Designing a minibinder against a Rap1a/Tai family immunity protein

An arginine on a loop marks the edge of this site on a Rap1a/Tai family immunity protein from Polynucleobacter, beside a helical surface rich in serine, threonine and glutamate. The binder is a helical protein of 68 residues. All structures and binding changes here are computed, and none is confirmed by measurement.

Target, possibly one domain of the protein: MKYRLYILASSLYVMATAQAVAQEKIRVPSTQEVISTCKTPSSPESRSFCIGYVTAVYDSYMVSRKPKKVESLICMNQPASTRDEVIADLTKWSDKHPEYAMEPAAGNILRFFSERFPCKKSVKR

Starting binder: SKVEELAEKVIDVFKQSLAETGSFRAARSAAYDTLRDIVENNGLSKEERIELIKKVGERIEEIEAQLQ

This is the structural model for those sequences.
Amino acid sequence: MKYRLYILASSLYVMATAQAVAQEKIRVPSTQEVISTCKTPSSPESRSFCIGYVTAVYDSYMVSRKPKKVESLICMNQPASTRDEVIADLTKWSDKHPEYAMEPAAGNILRFFSERFPCKKSVKR
Amino acid sequence: SKVEELAEKVIDVFKQSLAETGSFRAARSAAYDTLRDIVENNGLSKEERIELIKKVGERIEEIEAQLQ
Repeated sequence: MKYRLYILASSLYVMATAQAVAQEKIRVPSTQEVISTCKTPSSPESRSFCIGYVTAVYDSYMVSRKPKKVESLICMNQPASTRDEVIADLTKWSDKHPEYAMEPAAGNILRFFSERFPCKKSVKR
Repeated sequence: SKVEELAEKVIDVFKQSLAETGSFRAARSAAYDTLRDIVENNGLSKEERIELIKKVGERIEEIEAQLQ
């Protein structure tokens, strides 16, 4: 009687392997985190993250302007730059601005785009 | 120096996460979360903050270049 209870208790002890449930919280990556990822093309994972993040930030901004007909601060004009050229310019720009490093990446990506692809000045109204 | 000491703490997190996950992406995420906490909680001057962020970035780039 007593020994059967010990055997059952020992068996239950083995079942308690805690799986670490990694729950990713929604987080906003810093400018430096995204830029450092863009600088290391050695990993397909890093390259895909960099291109996807930067493209999504730009596309989201442009879509958000259309419903309100709000004037865009970013004008992608001819001649076209390649995606790789734009990302290289972004990383160089970021290196010149260490004060932005811990700010949200999305904001600084848009700041870069507005400086790199400015709209023409005069809008007469 | 205090900046060097704090930078080493961040780099230790990067290396540990890289060893555990095999992912530079995951290691960067862990390192930069730690850096954010350090910057928020250590009363750094503006100059110290910029220097710390620069040192961490340079070291991570060096480590990744050496392992590639």

Each candidate makes substitutions in the reference, the best binder so far, and is compared with it.

Would ordering R25->M/G57->N give us a better binder? Prediction: no, a worse one. Binder R25 forms a salt bridge with target E33 and rests against target F49, while binder G57 grazes target Q32. Methionine gives up the charge and asparagine adds bulk, but the candidate has no reliable pose, so neither can be singled out.

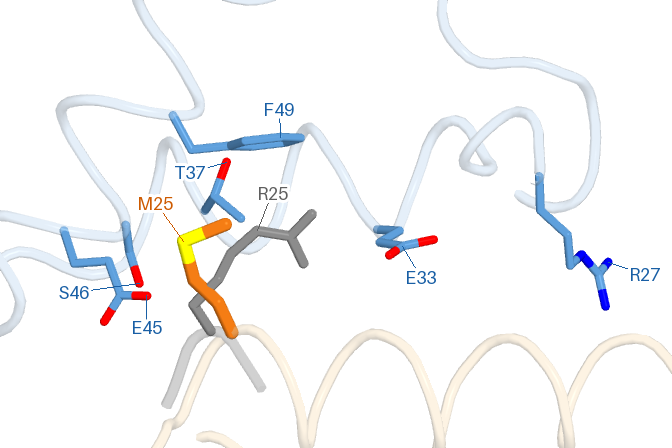
R25->M near target R27, E33 and F49, with the old side chain gray, the new one orange and target residues blue. The close-ups each come from a single predicted structure, whose polar contacts are dashed; the text counts only contacts that most of the models share.

We are deciding what to keep, so how should S17->T/Y32->V/I50->A bind relative to the reference? Prediction: worse. Binder S17 has no lasting contact, but Y32 lies against target Q32 and E33, and I50 against target P98. Shrinking both may remove useful packing, though the model cannot place this candidate with confidence.

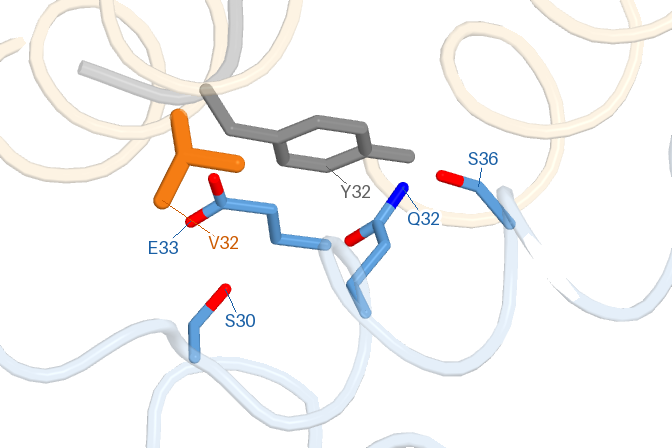
Y32->V near target Q32, E33 and S36.

What would you expect G57->N alone to do to binding? Prediction: probably weaken it. Again no dependable pose emerges. Glycine has no side chain, so it may leave room that target Q32 needs.

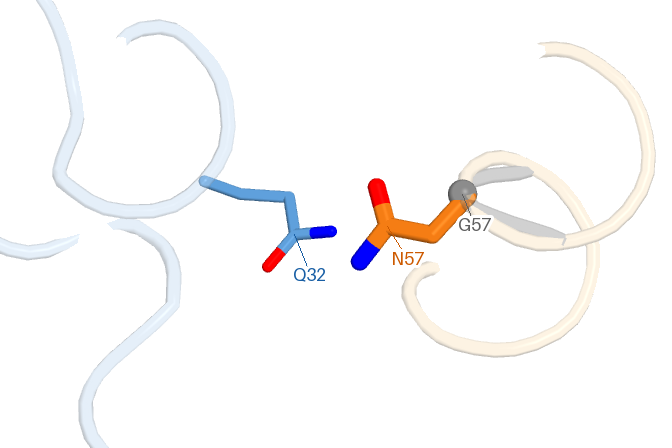
G57->N, laid onto the earlier design's pose, near target Q32.

Is R28->I/S29->R a stronger or weaker binder than the reference? Prediction: far stronger. On the binder's second helix, R28 hydrogen-bonds to target S36, T37, T40 and S46. Isoleucine loses those bonds but still nestles against S36 and T37. Binder R29 trades serine's hydrogen bond to target R27 for packing against it, despite their like charges. The binder's R25 backbone also gains a bond to target S46, and its E64 switches its hydrogen bonding from target T40 to S42. A compact side chain at 28 may let the helix seat better, but the two substitutions are not separated here. This becomes the reference.

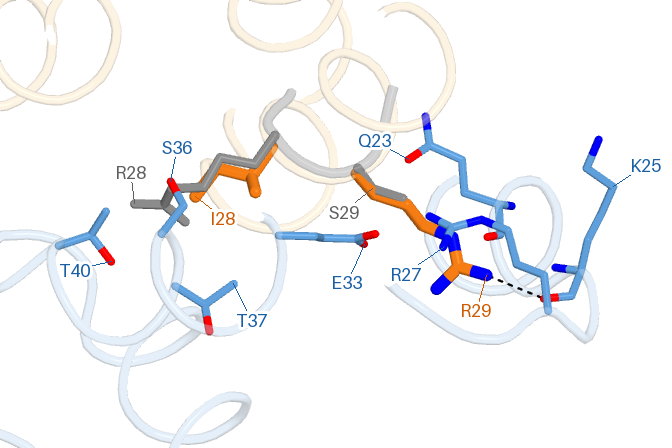
R28->I/S29->R near target R27, E33, S36, T37 and T40.

Would ordering G57->N on this new reference give us a better binder? Prediction: no, a worse one. Asparagine touches target Q32 where glycine has no lasting contact, and binder R29 gains a salt bridge with target E33. These added contacts do not explain the decline.

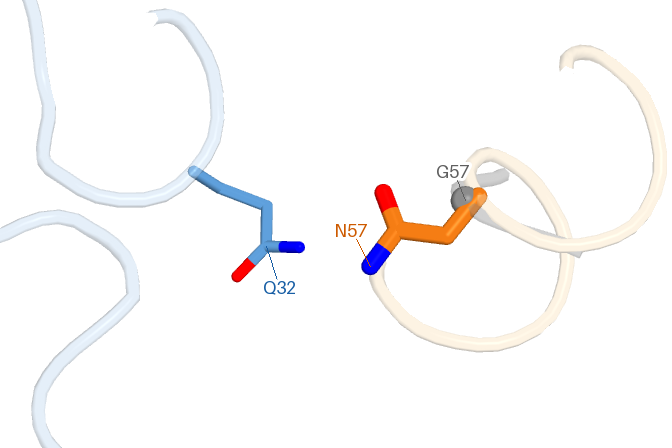
G57->N beside target Q32.

Should A26->D/R29->W bind worse than the reference, or not? Prediction: yes, far worse. Binder W29 spreads across target E24, R27 and E33, while position 26, previously out of contact, brings a negative charge near target E24. The backbone bond from binder R25 to target S46 disappears. Repulsion, the bulky ring or both could be responsible.

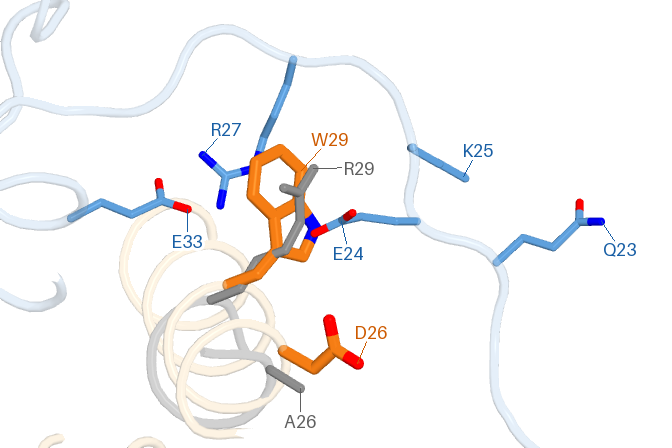
A26->D/R29->W near target E24, R27 and E33.

What would you expect from R36->Q/I60->K/E64->L? Prediction: probably much weaker binding, with no trustworthy pose. In the reference, binder R36 touches target M102, I60 skims target S36, and E64 hydrogen-bonds to target S42. Leucine's side chain cannot make such bonds, but any of the three changes may contribute.

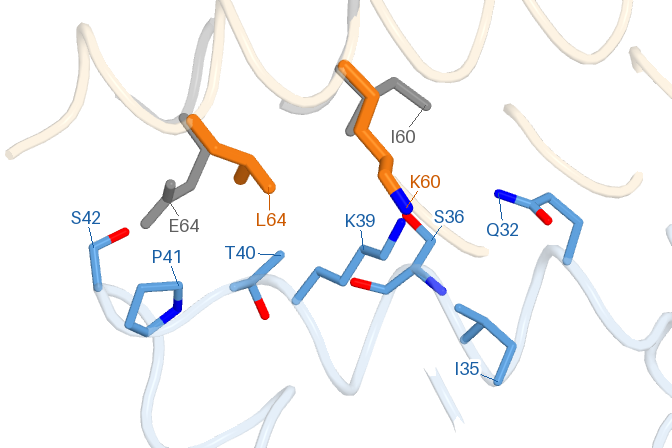
E64->L and I60->K, laid onto the earlier design's pose, near target S36, T40 and S42.

Is E20->D/Y32->K stronger or weaker than the reference? Prediction: far weaker, and its placement is uncertain. Binder E20 has no lasting contact, whereas Y32 covers target Q32, E33 and S36. Exchanging that broad ring for a flexible, charged chain is the likelier cause.

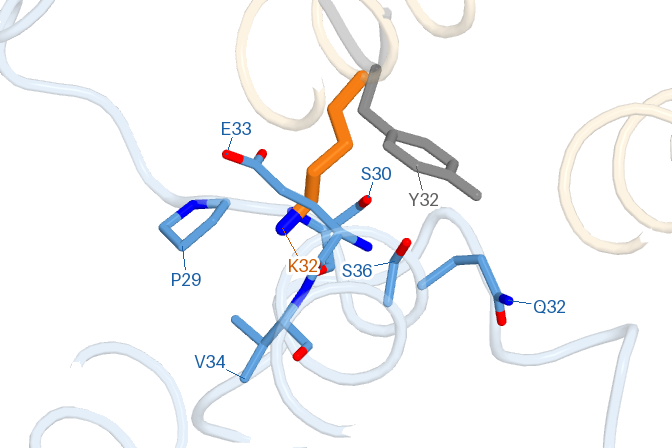
Y32->K, laid onto the earlier design's pose, near target Q32, E33 and S36.

Would ordering F24->H give us a better binder? Prediction: yes, a better one. Binder F24 touches only target S43. Histidine reaches target T40, S43 and S46, hydrogen-bonding to S46 and, through a backbone contact, to E45. A ring that can make hydrogen bonds plausibly suits this hydroxyl-rich patch, even though binder E64 loses its bonds to target S42. H24 is carried forward.

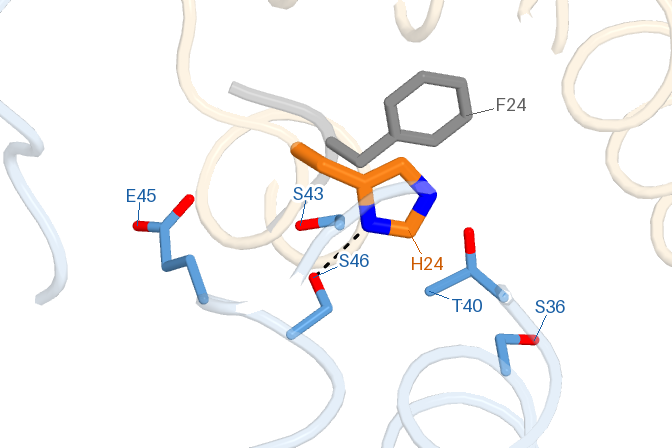
F24->H near target T40, S43, E45 and S46.

How should T21->V/R25->F/D33->E compare with the reference? Prediction: it should bind far worse. Binder position 21 stays out of contact. F25 keeps arginine's packing against target T37, E45 and F49 but loses the salt bridge to target E33. The binder's new E33 preserves the salt bridge to target R27. The lost charge pair, the rigid ring or the longer acid might each matter.

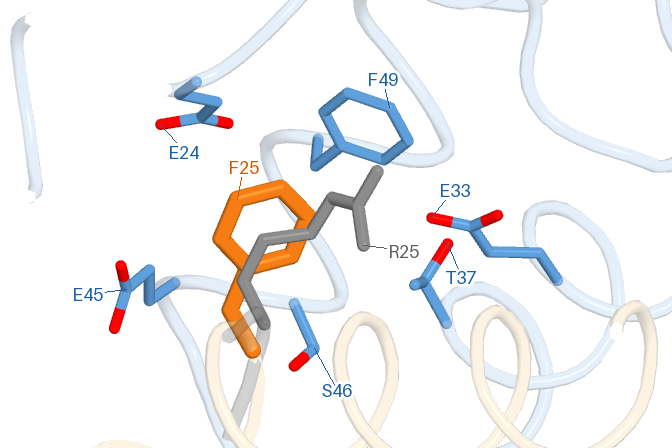
R25->F near target E33, T37, E45 and F49.

What would you expect I28->R to do to binding? Prediction: probably weaken it greatly. Arginine replaces isoleucine's packing against target E33 and S36 with hydrogen bonds to target S36 and T40. Meanwhile binder H24 loses its packing against target T40 and S43, suggesting that the long side chain disturbs its neighbour. This lone reversal supports isoleucine's share in the earlier gain.

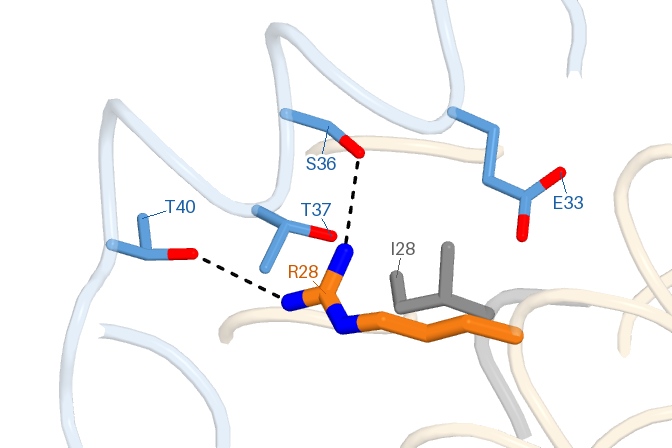
I28->R near target E33, S36, T37 and T40.

Is R25->M/V39->I/I53->V stronger or weaker than the reference? Prediction: stronger. Binder M25 gives up the salt bridge to target E33 and lies against target T37, S46 and F49. I39 reaches target M102, which valine does not. V53 stays against target A101 and M102 and adds a backbone hydrogen bond with target Q32. Better nonpolar fit may explain the gain, though no one substitution can claim it. Evidently the salt bridge at 25 is dispensable in this setting. All three join the reference.

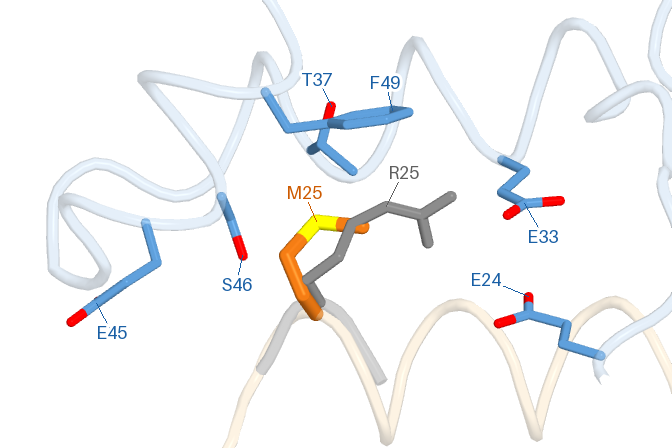
R25->M near target E33, T37, S46 and F49.

Would ordering I60->K give us a better binder? Prediction: no, a far worse one. Isoleucine has no lasting target contact here, and lysine gains a hydrogen bond to target S36. However, neighbouring binder E61 loses its packing against target K39. A positive charge may sit poorly so near that lysine, or isoleucine may support the binder's fold.

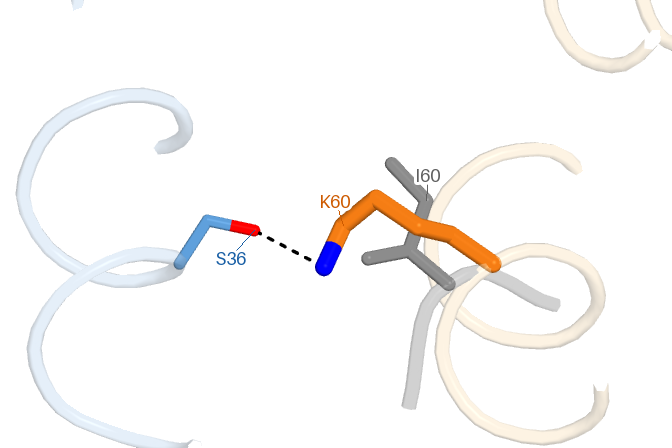
I60->K beside target S36.

Should Y32->V/E47->K/E64->D bind better or worse than the reference? Prediction: far worse. Binder Y32 hydrogen-bonds to target Q32 and S36 and lies against Q32 and E33, whereas valine keeps only the E33 contact. Binder position 47 remains out of contact, and D64 still touches target T40, adding a hydrogen bond. Losing tyrosine is the leading suspect.

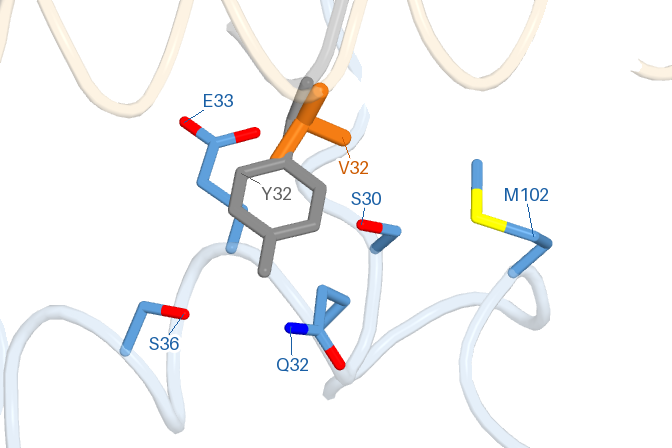
Y32->V near target Q32, E33 and S36.

What would you expect G57->N to do on the present reference? Prediction: probably weaken binding greatly. Asparagine presses against target Q32 and hydrogen-bonds to it, while binder Y32 and V53 both lose their bonds to that glutamine. The newcomer seems to compete for Q32, and crowding there would fit the earlier asparagine results too.

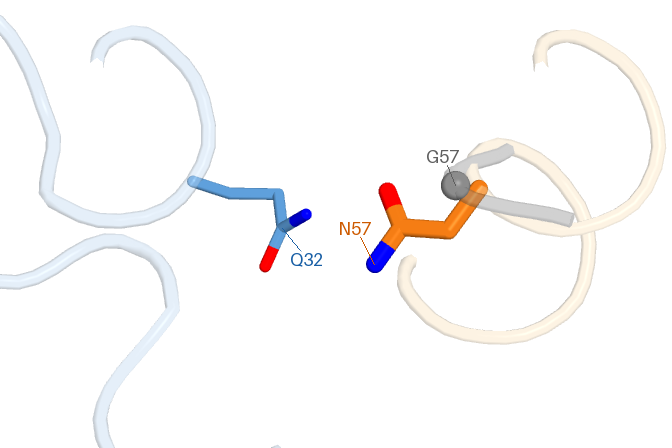
G57->N next to target Q32.

Is V13->T/K55->L stronger or weaker than the reference? Prediction: neither, about on par. These binder positions make no lasting target contact before or after, which probably explains the tolerance. The reference stays.

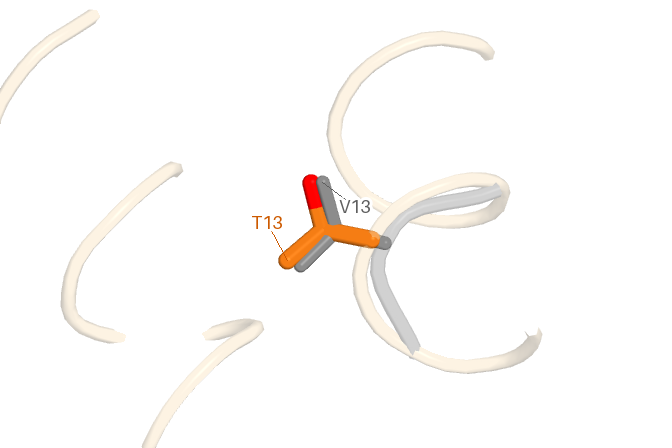
V13->T, with no target residue close enough to draw.

Would ordering R49->S/E64->D/Q66->A give us a better binder? Prediction: no, an equivalent one, so the reference stays. Binder positions 49 and 66 remain out of contact, and D64 touches target T40 as glutamate does. This tolerance of aspartate strengthens the case against valine in Y32->V/E47->K/E64->D.

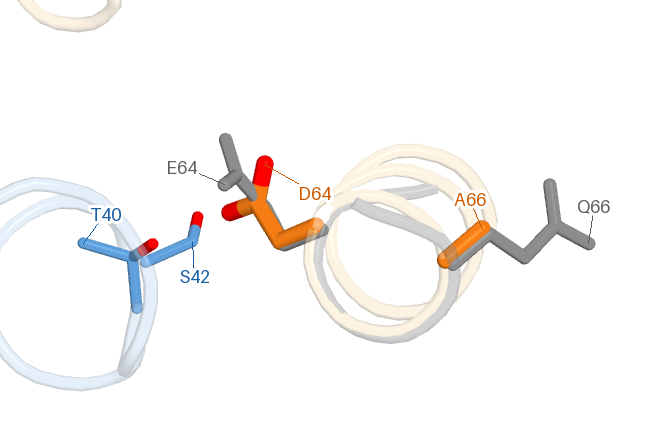
E64->D and Q66->A, with target T40 and S42.

The best design overall carries F24->H/R25->M/R28->I/S29->R/V39->I/I53->V. It is predicted to bind far better than the start, with a confidently modelled interface.

Final binder: SKVEELAEKVIDVFKQSLAETGSHMAAIRAAYDTLRDIIENNGLSKEERIELVKKVGERIEEIEAQLQ

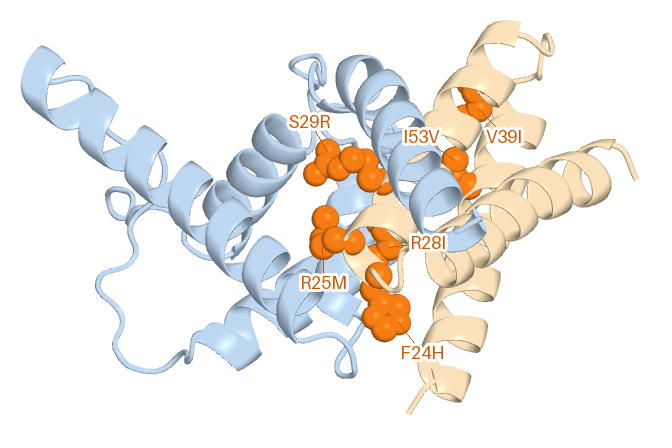
The final complex, with the target pale blue, the binder pale orange and side chains that differ from the start as orange spheres.

For this target, the predictions favor an interface carried by the binder's second and third helices. Single substitutions support histidine over phenylalanine at 24, near target S43, and isoleucine over arginine at 28, although I28 shows no lasting contact in the final model. They also support glycine at 57, leaving space for target Q32, and isoleucine over lysine at 60.

Evidence from combined substitutions favors tyrosine at binder position 32, bonding to target Q32 and S36, along with methionine at 25 against target F49 and arginine at 29 near target E24 and R27. Nonpolar binder residues L35, I39, I50 and V53 cover the target's P98, A101 and M102 patch. Binder acids D33 and E61 pair with target R27 and K39, though their importance is not tested alone, and either acid appears to serve at 64.

The predictions argue against long positive side chains at binder positions 28 and 60, asparagine at 57, the pairing of D26 with W29, and probably valine or lysine at 32. A new hydrogen bond is a poor guide here, since several come with the loss of a neighbour's contacts and weaker predicted binding.